# Editing a minibinder against a replication initiation factor domain-containing protein

The target is a replication initiation factor domain-containing protein from Enterobacteriaceae.

Target sequence: MTRVDSAHDVDKPGAWDELLGICLDVKREFRLKGDKRGDWDDFPEDGRTLYLGAPSSPIKARLYEKGKQPEYRQAGKPDWTRLELQISPQK

Starting binder: MSARERARRALLRKIKAALIRIGRSMGIRISADIRMKSLKNGRVTYDITLTDKDDPSKTSTFSLSFMEDDPEAIGLIGKNLRFFVIFFKRFQ

Structure prediction before any mutation:
Amino acid sequence: MTRVDSAHDVDKPGAWDELLGICLDVKREFRLKGDKRGDWDDFPEDGRTLYLGAPSSPIKARLYEKGKQPEYRQAGKPDWTRLELQISPQK
Amino acid sequence: MSARERARRALLRKIKAALIRIGRSMGIRISADIRMKSLKNGRVTYDITLTDKDDPSKTSTFSLSFMEDDPEAIGLIGKNLRFFVIFFKRFQ
């Protein structure tokens, strides 16, 4: 299946908020469906994830607090945020 | 040098030129450095580092990955490159 993948990692204070703002602009511009994972309200230490694009969408994204995932939490990088983007043919 | 290596170099030149052109259209002067991170089972991964020529401390690295022998994938790369410049400009 034809697909071009890309990723961007940022490890600095405020990375989630800055990348989230950009992702929400992309969501609005391309009218992408969104799905939130993680408890954005009650358990911020567990890490947040935003999925953009339905499974069939030619543009899909995943934004997540990678430094808060269980396997990376001990690395001491709580601000580490990763954006993954997947572009597929539009058909 | 092989035909495949020539095609790779030609593609990387086109990617650099496209990034610079996209940056110019958005009002930023950028330079791009591209390094192959891996090539496995026909899937290539490049690390692309963008730098603001007017402020070299402003830099970002993006990865780009696709099946090298898929001509349809080559046609899609432009969309990823546009997003890289958007994120680079907006994140600063």

Every structure and outcome here is computed rather than measured.

## 1. Does D70Q/K79E reduce binding to the target?

Prediction: Yes, it reduces it. In a binder loop, Asp70 hydrogen-bonds to target Thr2, whereas Gln70 only grazes it. Helix position 79 still meets target Ile87 despite its reversed charge. The lost bond may matter, but neither edit is tested alone.

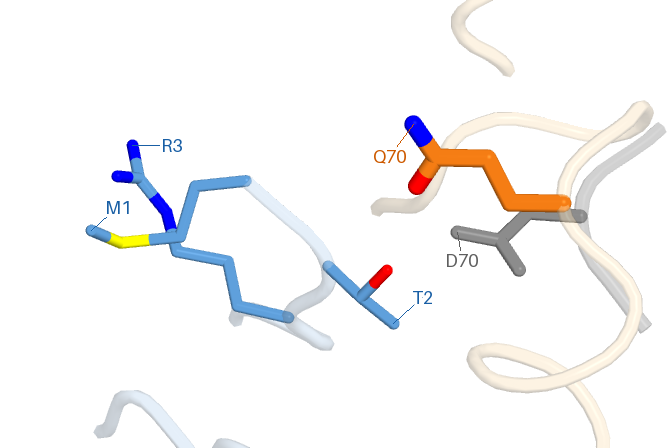
D70Q, with the old side chain gray, the new one orange, and target Met1, Thr2 and Arg3 blue. In every panel, a dashed line is a polar contact in that particular model; the text follows the consensus of the predictions, so the two can differ.

## 2. Is S65R/R90P worth making?

Prediction: Probably, yes; a gain in binding is expected. On the binder's third strand, Arg65 keeps serine's backbone pairing with target Asp5 and adds a salt bridge to it. That may outweigh Pro90 giving up arginine's contacts with target Ile22 and Asp25. This design becomes the template, the base for further edits.

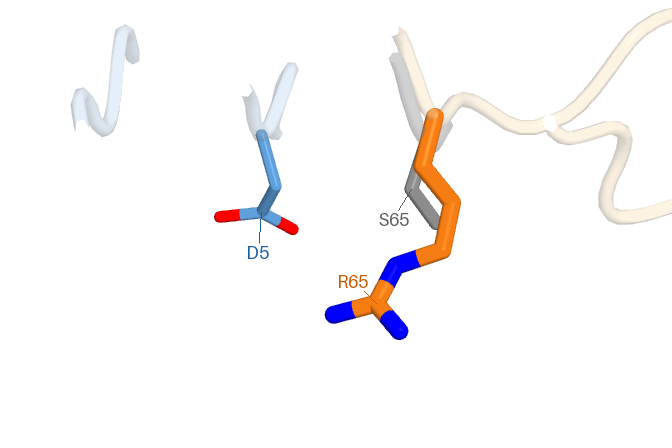
S65R beside target Asp5.

## 3. Does F66S/K89Y compromise binding relative to the template?

Prediction: Yes, severely. Strand position 66 has little target contact either way, while Tyr89 loses lysine's hold on target Ile22. The binder shifts and its Ser63 unpairs from target Ala7, suggesting a disrupted strand.

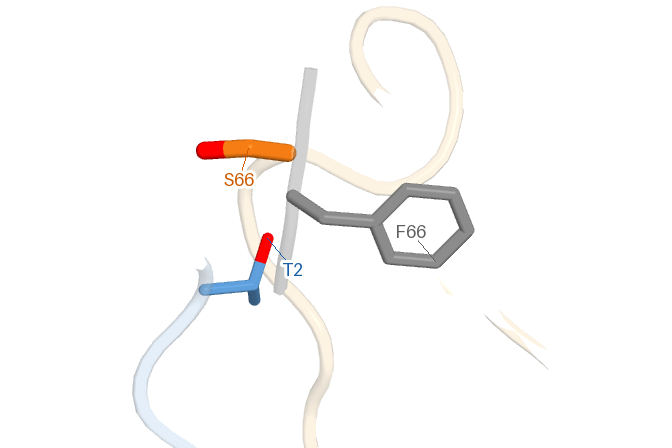
F66S near target Thr2, with the old binder laid onto the new pose.

## 4. Would S63H/A73L tighten or loosen the grip?

Prediction: Loosen it. His63 keeps the backbone pairing with target Ala7 but loses serine's additional hydrogen bond. Leu73 reaches further than alanine, pressing against target Thr2 through Val4. Its bulk may explain why binder Asp70 and Glu72 lose their bonds to Thr2.

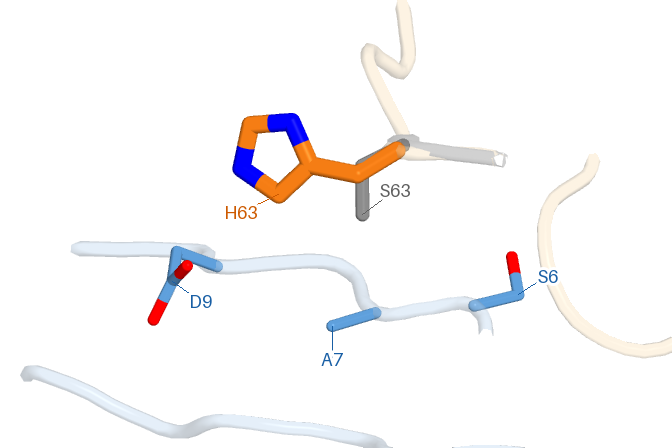
S63H with target Ser6, Ala7 and Asp9.

## 5. Should I expect I77L/F91E to boost binding?

Prediction: No, expect a decline. Leu77 preserves the contact with target Val4. Loop residue Phe91 lies against target His8, Val10, Lys12, Glu18 and Leu19, but Glu91 merely brushes Glu18. A negative charge probably suits this partly greasy, partly acidic patch poorly.

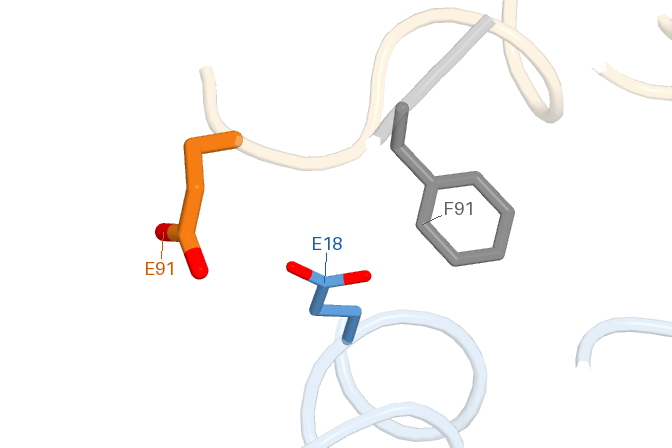
F91E near target Glu18, with the old binder laid onto the new pose.

## 6. Does F66L/F87L reduce binding?

Prediction: Yes, it does. Position 66 stays peripheral. On the binder's second helix, Phe87 fills a hydrophobic pocket of target Cys23, Val26, Ala61, Leu83 and Leu85. Leu87 keeps only Leu85, so it may be too small.

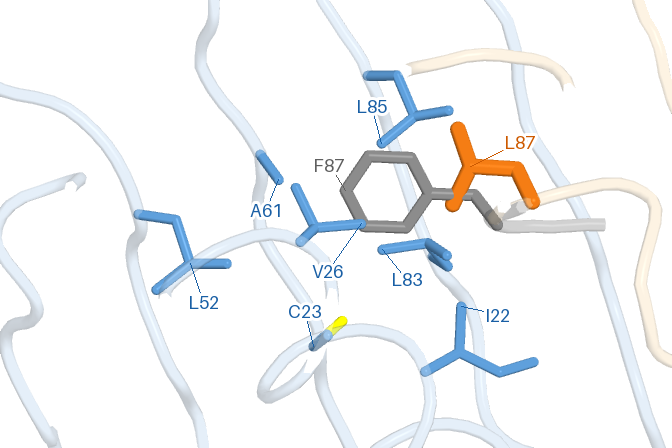
F87L among target residues including Cys23, Val26, Leu83 and Leu85.

## 7. Is I77R/N80M worth a try?

Prediction: Probably not; binding is expected to fall sharply. Met80 keeps asparagine's contact with target Ile87 and adds Val4 and Pro89, but Arg77 abandons target Val4 and the binder shifts. Putting a charge at that nonpolar contact is a plausible cause.

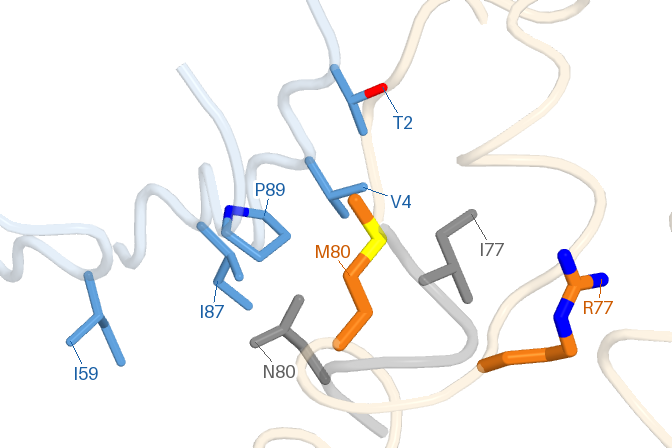
N80M and I77R with target Thr2, Val4, Ile59, Ile87 and Pro89.

## 8. Does L64N/F91N compromise binding?

Prediction: No, it roughly matches the template, which stays. Strand residue Asn64 hydrogen-bonds to target Ser6, which leucine only skimmed. Asn91 trades phenylalanine's broad patch for just target Glu18 and Ile22. The gain and loss may cancel.

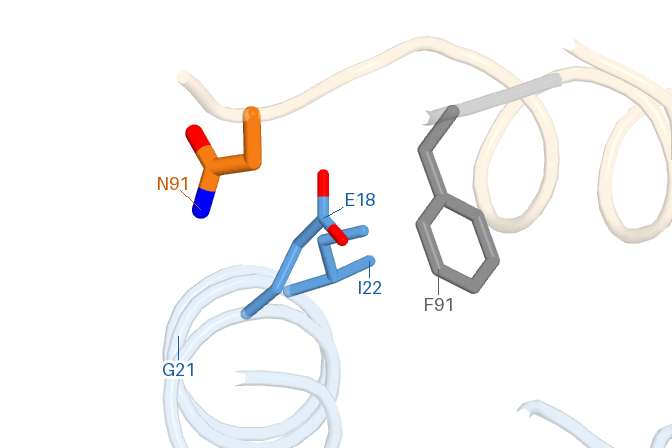
F91N with target Glu18, Gly21 and Ile22, the old binder laid onto the new pose.

## 9. Would L64Y/K89Y tighten or loosen the grip?

Prediction: Loosen it greatly. Tyr64 settles against target Ser6, and Tyr89 extends beyond target Ile22 to Val10, Glu18 and Leu19. These gains don't explain the drop, though binder Ser63 loses two hydrogen bonds. Both designs with Tyr89 fare badly, but neither isolates it.

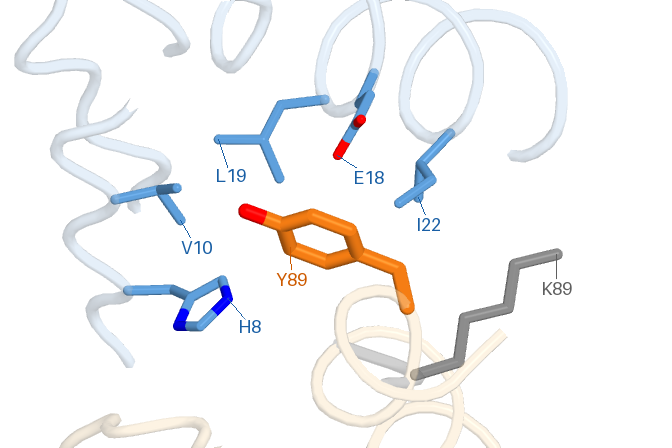
K89Y with target His8, Val10, Glu18, Leu19 and Ile22.

## 10. Should I expect S63P/F87L to boost binding?

Prediction: No, expect a steep decline. Pro63 lacks the backbone NH needed to pair as serine does with target Ala7, so it likely weakens the join between the strands. Leu87 again loses most of the pocket, meeting only target His8 and Leu83.

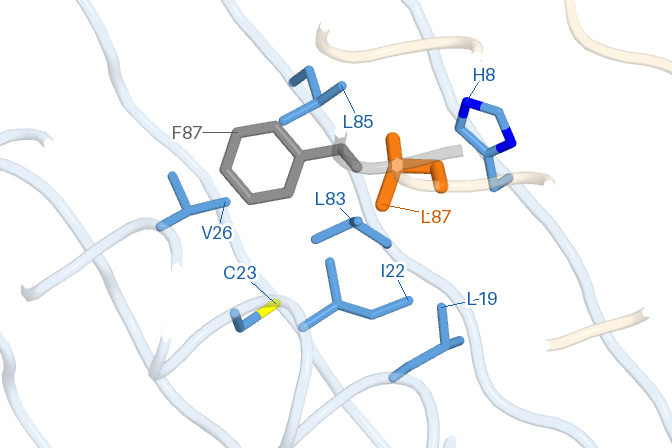
F87L with target residues including His8, Val26, Leu83 and Leu85.

## 11. Does T61H/I86L reduce binding?

Prediction: Yes, it reduces it. Strand position 61 hardly engages the target with either side chain. On the helix, Ile86 rests against target Phe30 and Leu86 does not, suggesting that shape matters as well as greasiness.

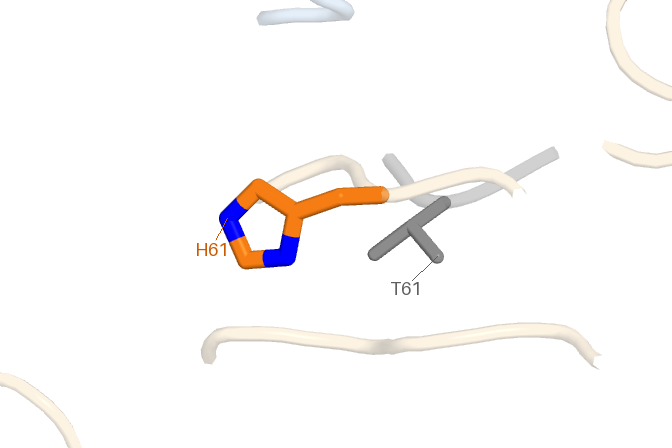
T61H, with no target residue close enough to draw.

## 12. Is F83Y/F88Y worth making?

Prediction: Probably not; binding is expected to fall. Tyr83 retains target Phe30 and Ile59 and adds Ile87. Tyr88 hydrogen-bonds to target His8 but loses Ser6, Leu83 and Leu85. Hydroxyls may be costly on this largely nonpolar helix face.

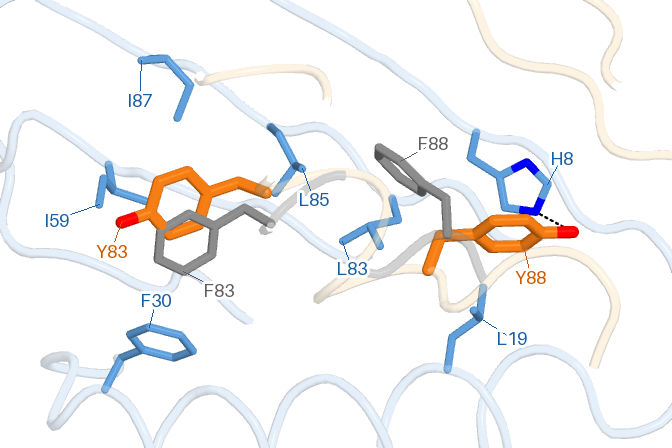
F88Y and F83Y with target residues including His8, Phe30, Ile59 and Leu85.

## 13. Does D70H/F88V compromise binding relative to the template?

Prediction: Yes, it compromises it. His70 preserves the hydrogen bond to target Thr2. Val88 loses all the ring's contacts, including target Leu83 and Leu85, probably because it is too short to reach.

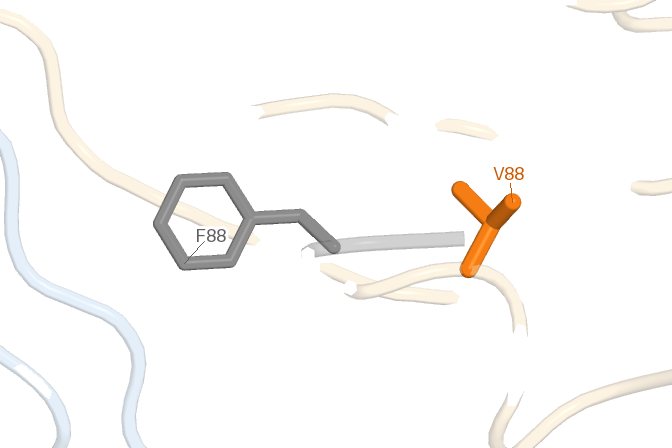
F88V, with the old binder laid onto the new pose and no target residue near enough to draw.

## 14. Would I77A/F83W tighten or loosen the grip?

Prediction: Loosen it. Ala77 still touches target Val4, while Trp83 keeps target Phe30 and swaps Ile59 for Val26. Neighboring binder Phe84 loses target Leu85 and Ile87, so the larger ring may disturb how the helix sits.

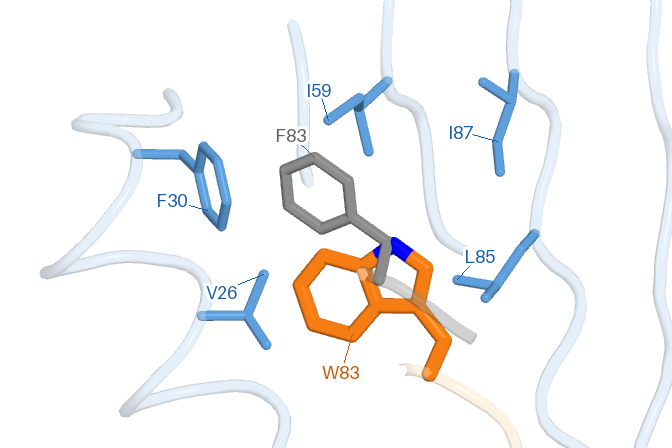
F83W with target Val26, Phe30, Ile59, Leu85 and Ile87.

## 15. Should I expect F84I/P90R to boost binding?

Prediction: Yes, a boost is likely. Ile84 keeps target Ser6 but gives up Leu85 and Ile87, while the restored Arg90 regains target Ile22. Binder Leu64 and Phe66 also close onto target Val4. Removing proline may steady the helix, and a smaller residue at 84 may let it seat better. Both edits enter the template.

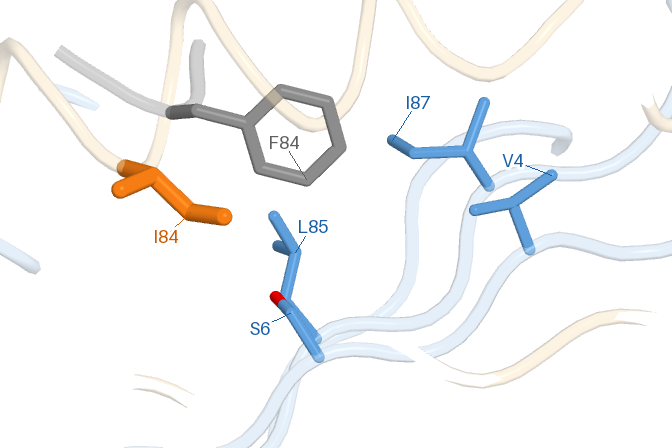
F84I with target Val4, Ser6, Leu85 and Ile87.

## 16. Does S63Q/F83E reduce binding?

Prediction: Yes, drastically. In the new template, Phe83 contacts target Val26, Phe30, Ile59, Leu85 and Ile87. Glu83 keeps only Leu85, and burying its charge there is probably costly. Gln63 stays paired with target Ala7 but trades serine's extra bond for one to target Arg82.

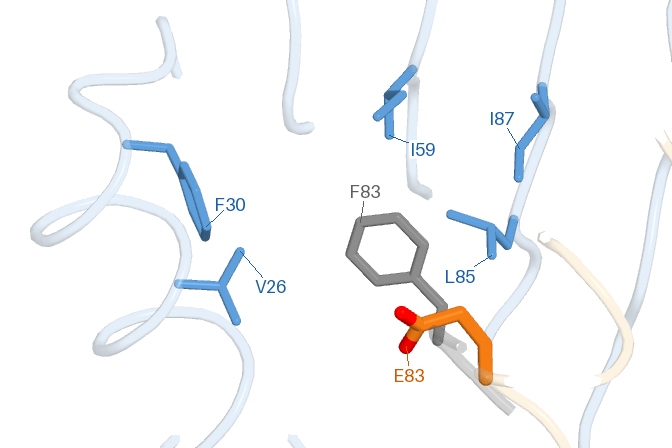
F83E with target Val26, Phe30, Ile59, Leu85 and Ile87.

## 17. Is R65T/N80Q worth it?

Prediction: Not for binding; no real change is expected. Thr65 maintains the backbone pairing with target Asp5. Gln80 keeps asparagine's hydrogen bonds to target Val4 and Ser6 and adds one to Leu85. The extra contact brings the pair no net gain, and the template stays.

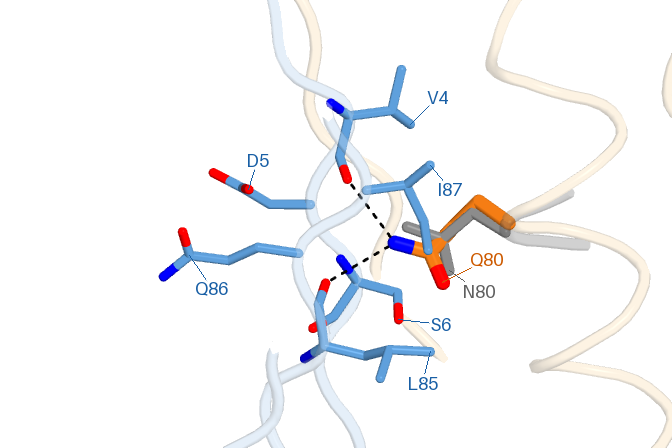
N80Q with target residues including Val4, Ser6, Leu85 and Ile87.

## 18. Does F62L/R65T compromise binding?

Prediction: Yes, it does. On the strand, Leu62 still meets target His8 and Thr65 still pairs with target Asp5, but binder Thr61 and Ser63 each lose a hydrogen bond. Since R65T is tolerated alongside N80Q, the missing ring at 62 is the likelier cause.

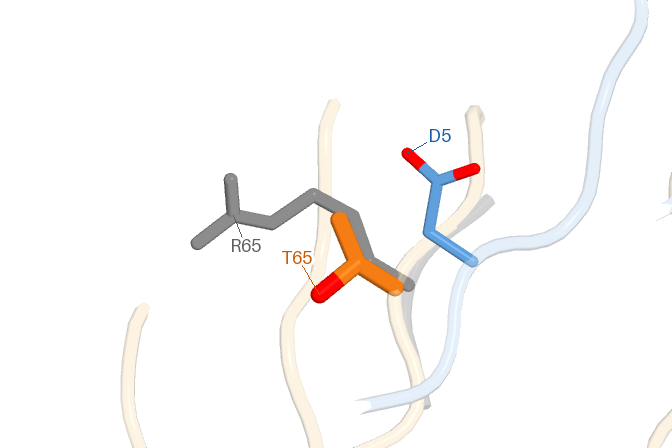
R65T beside target Asp5.

## What this target wants from a binder

The best design comes from trial 15 and is predicted to bind far better than the start, with a confidently modelled interface. Because position 90 returns to arginine, its net edits are just S65R/F84I.

Final binder: MSARERARRALLRKIKAALIRIGRSMGIRISADIRMKSLKNGRVTYDITLTDKDDPSKTSTFSLRFMEDDPEAIGLIGKNLRFIVIFFKRFQ

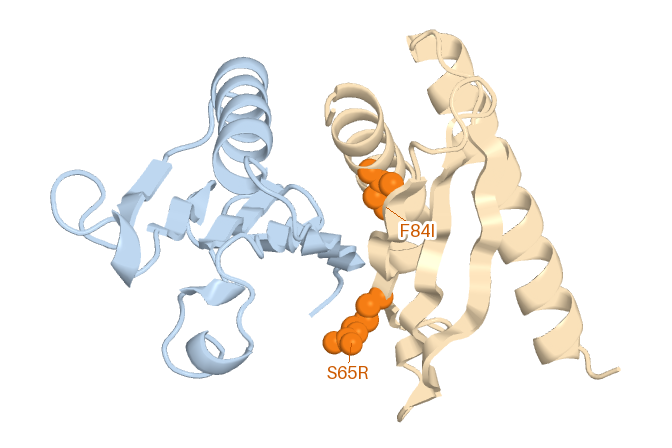
The final complex, target pale blue and binder pale orange, with side chains that differ from the start as orange spheres.

The predictions favor a binder strand, positions 61 to 65, whose backbone bonds to target Asp5, Ala7 and His8. Serine at 63 supplies an extra hydrogen bond, and phenylalanine at 62 covers target His8. Arginine works at 65, though its salt bridge is absent from the final model and threonine can be tolerated.

They also favor a largely hydrophobic helix face. Binder Phe83 and Phe87 cover the surface around target Val26, Phe30, Leu83 and Leu85, supported by Ile77, Ile84 and Arg90. An amide at 80 hydrogen-bonds to target Val4 and Ser6, while binder Asp70 and Phe91 hold the two ends.

The predictions disfavor proline at 63, charge at 77, 83 or 91, smaller side chains at 87 or 88, and tyrosine at 89. These lessons are inferred from paired edits, and together they suggest protecting the strand pairing and hydrophobic fit before adding contacts.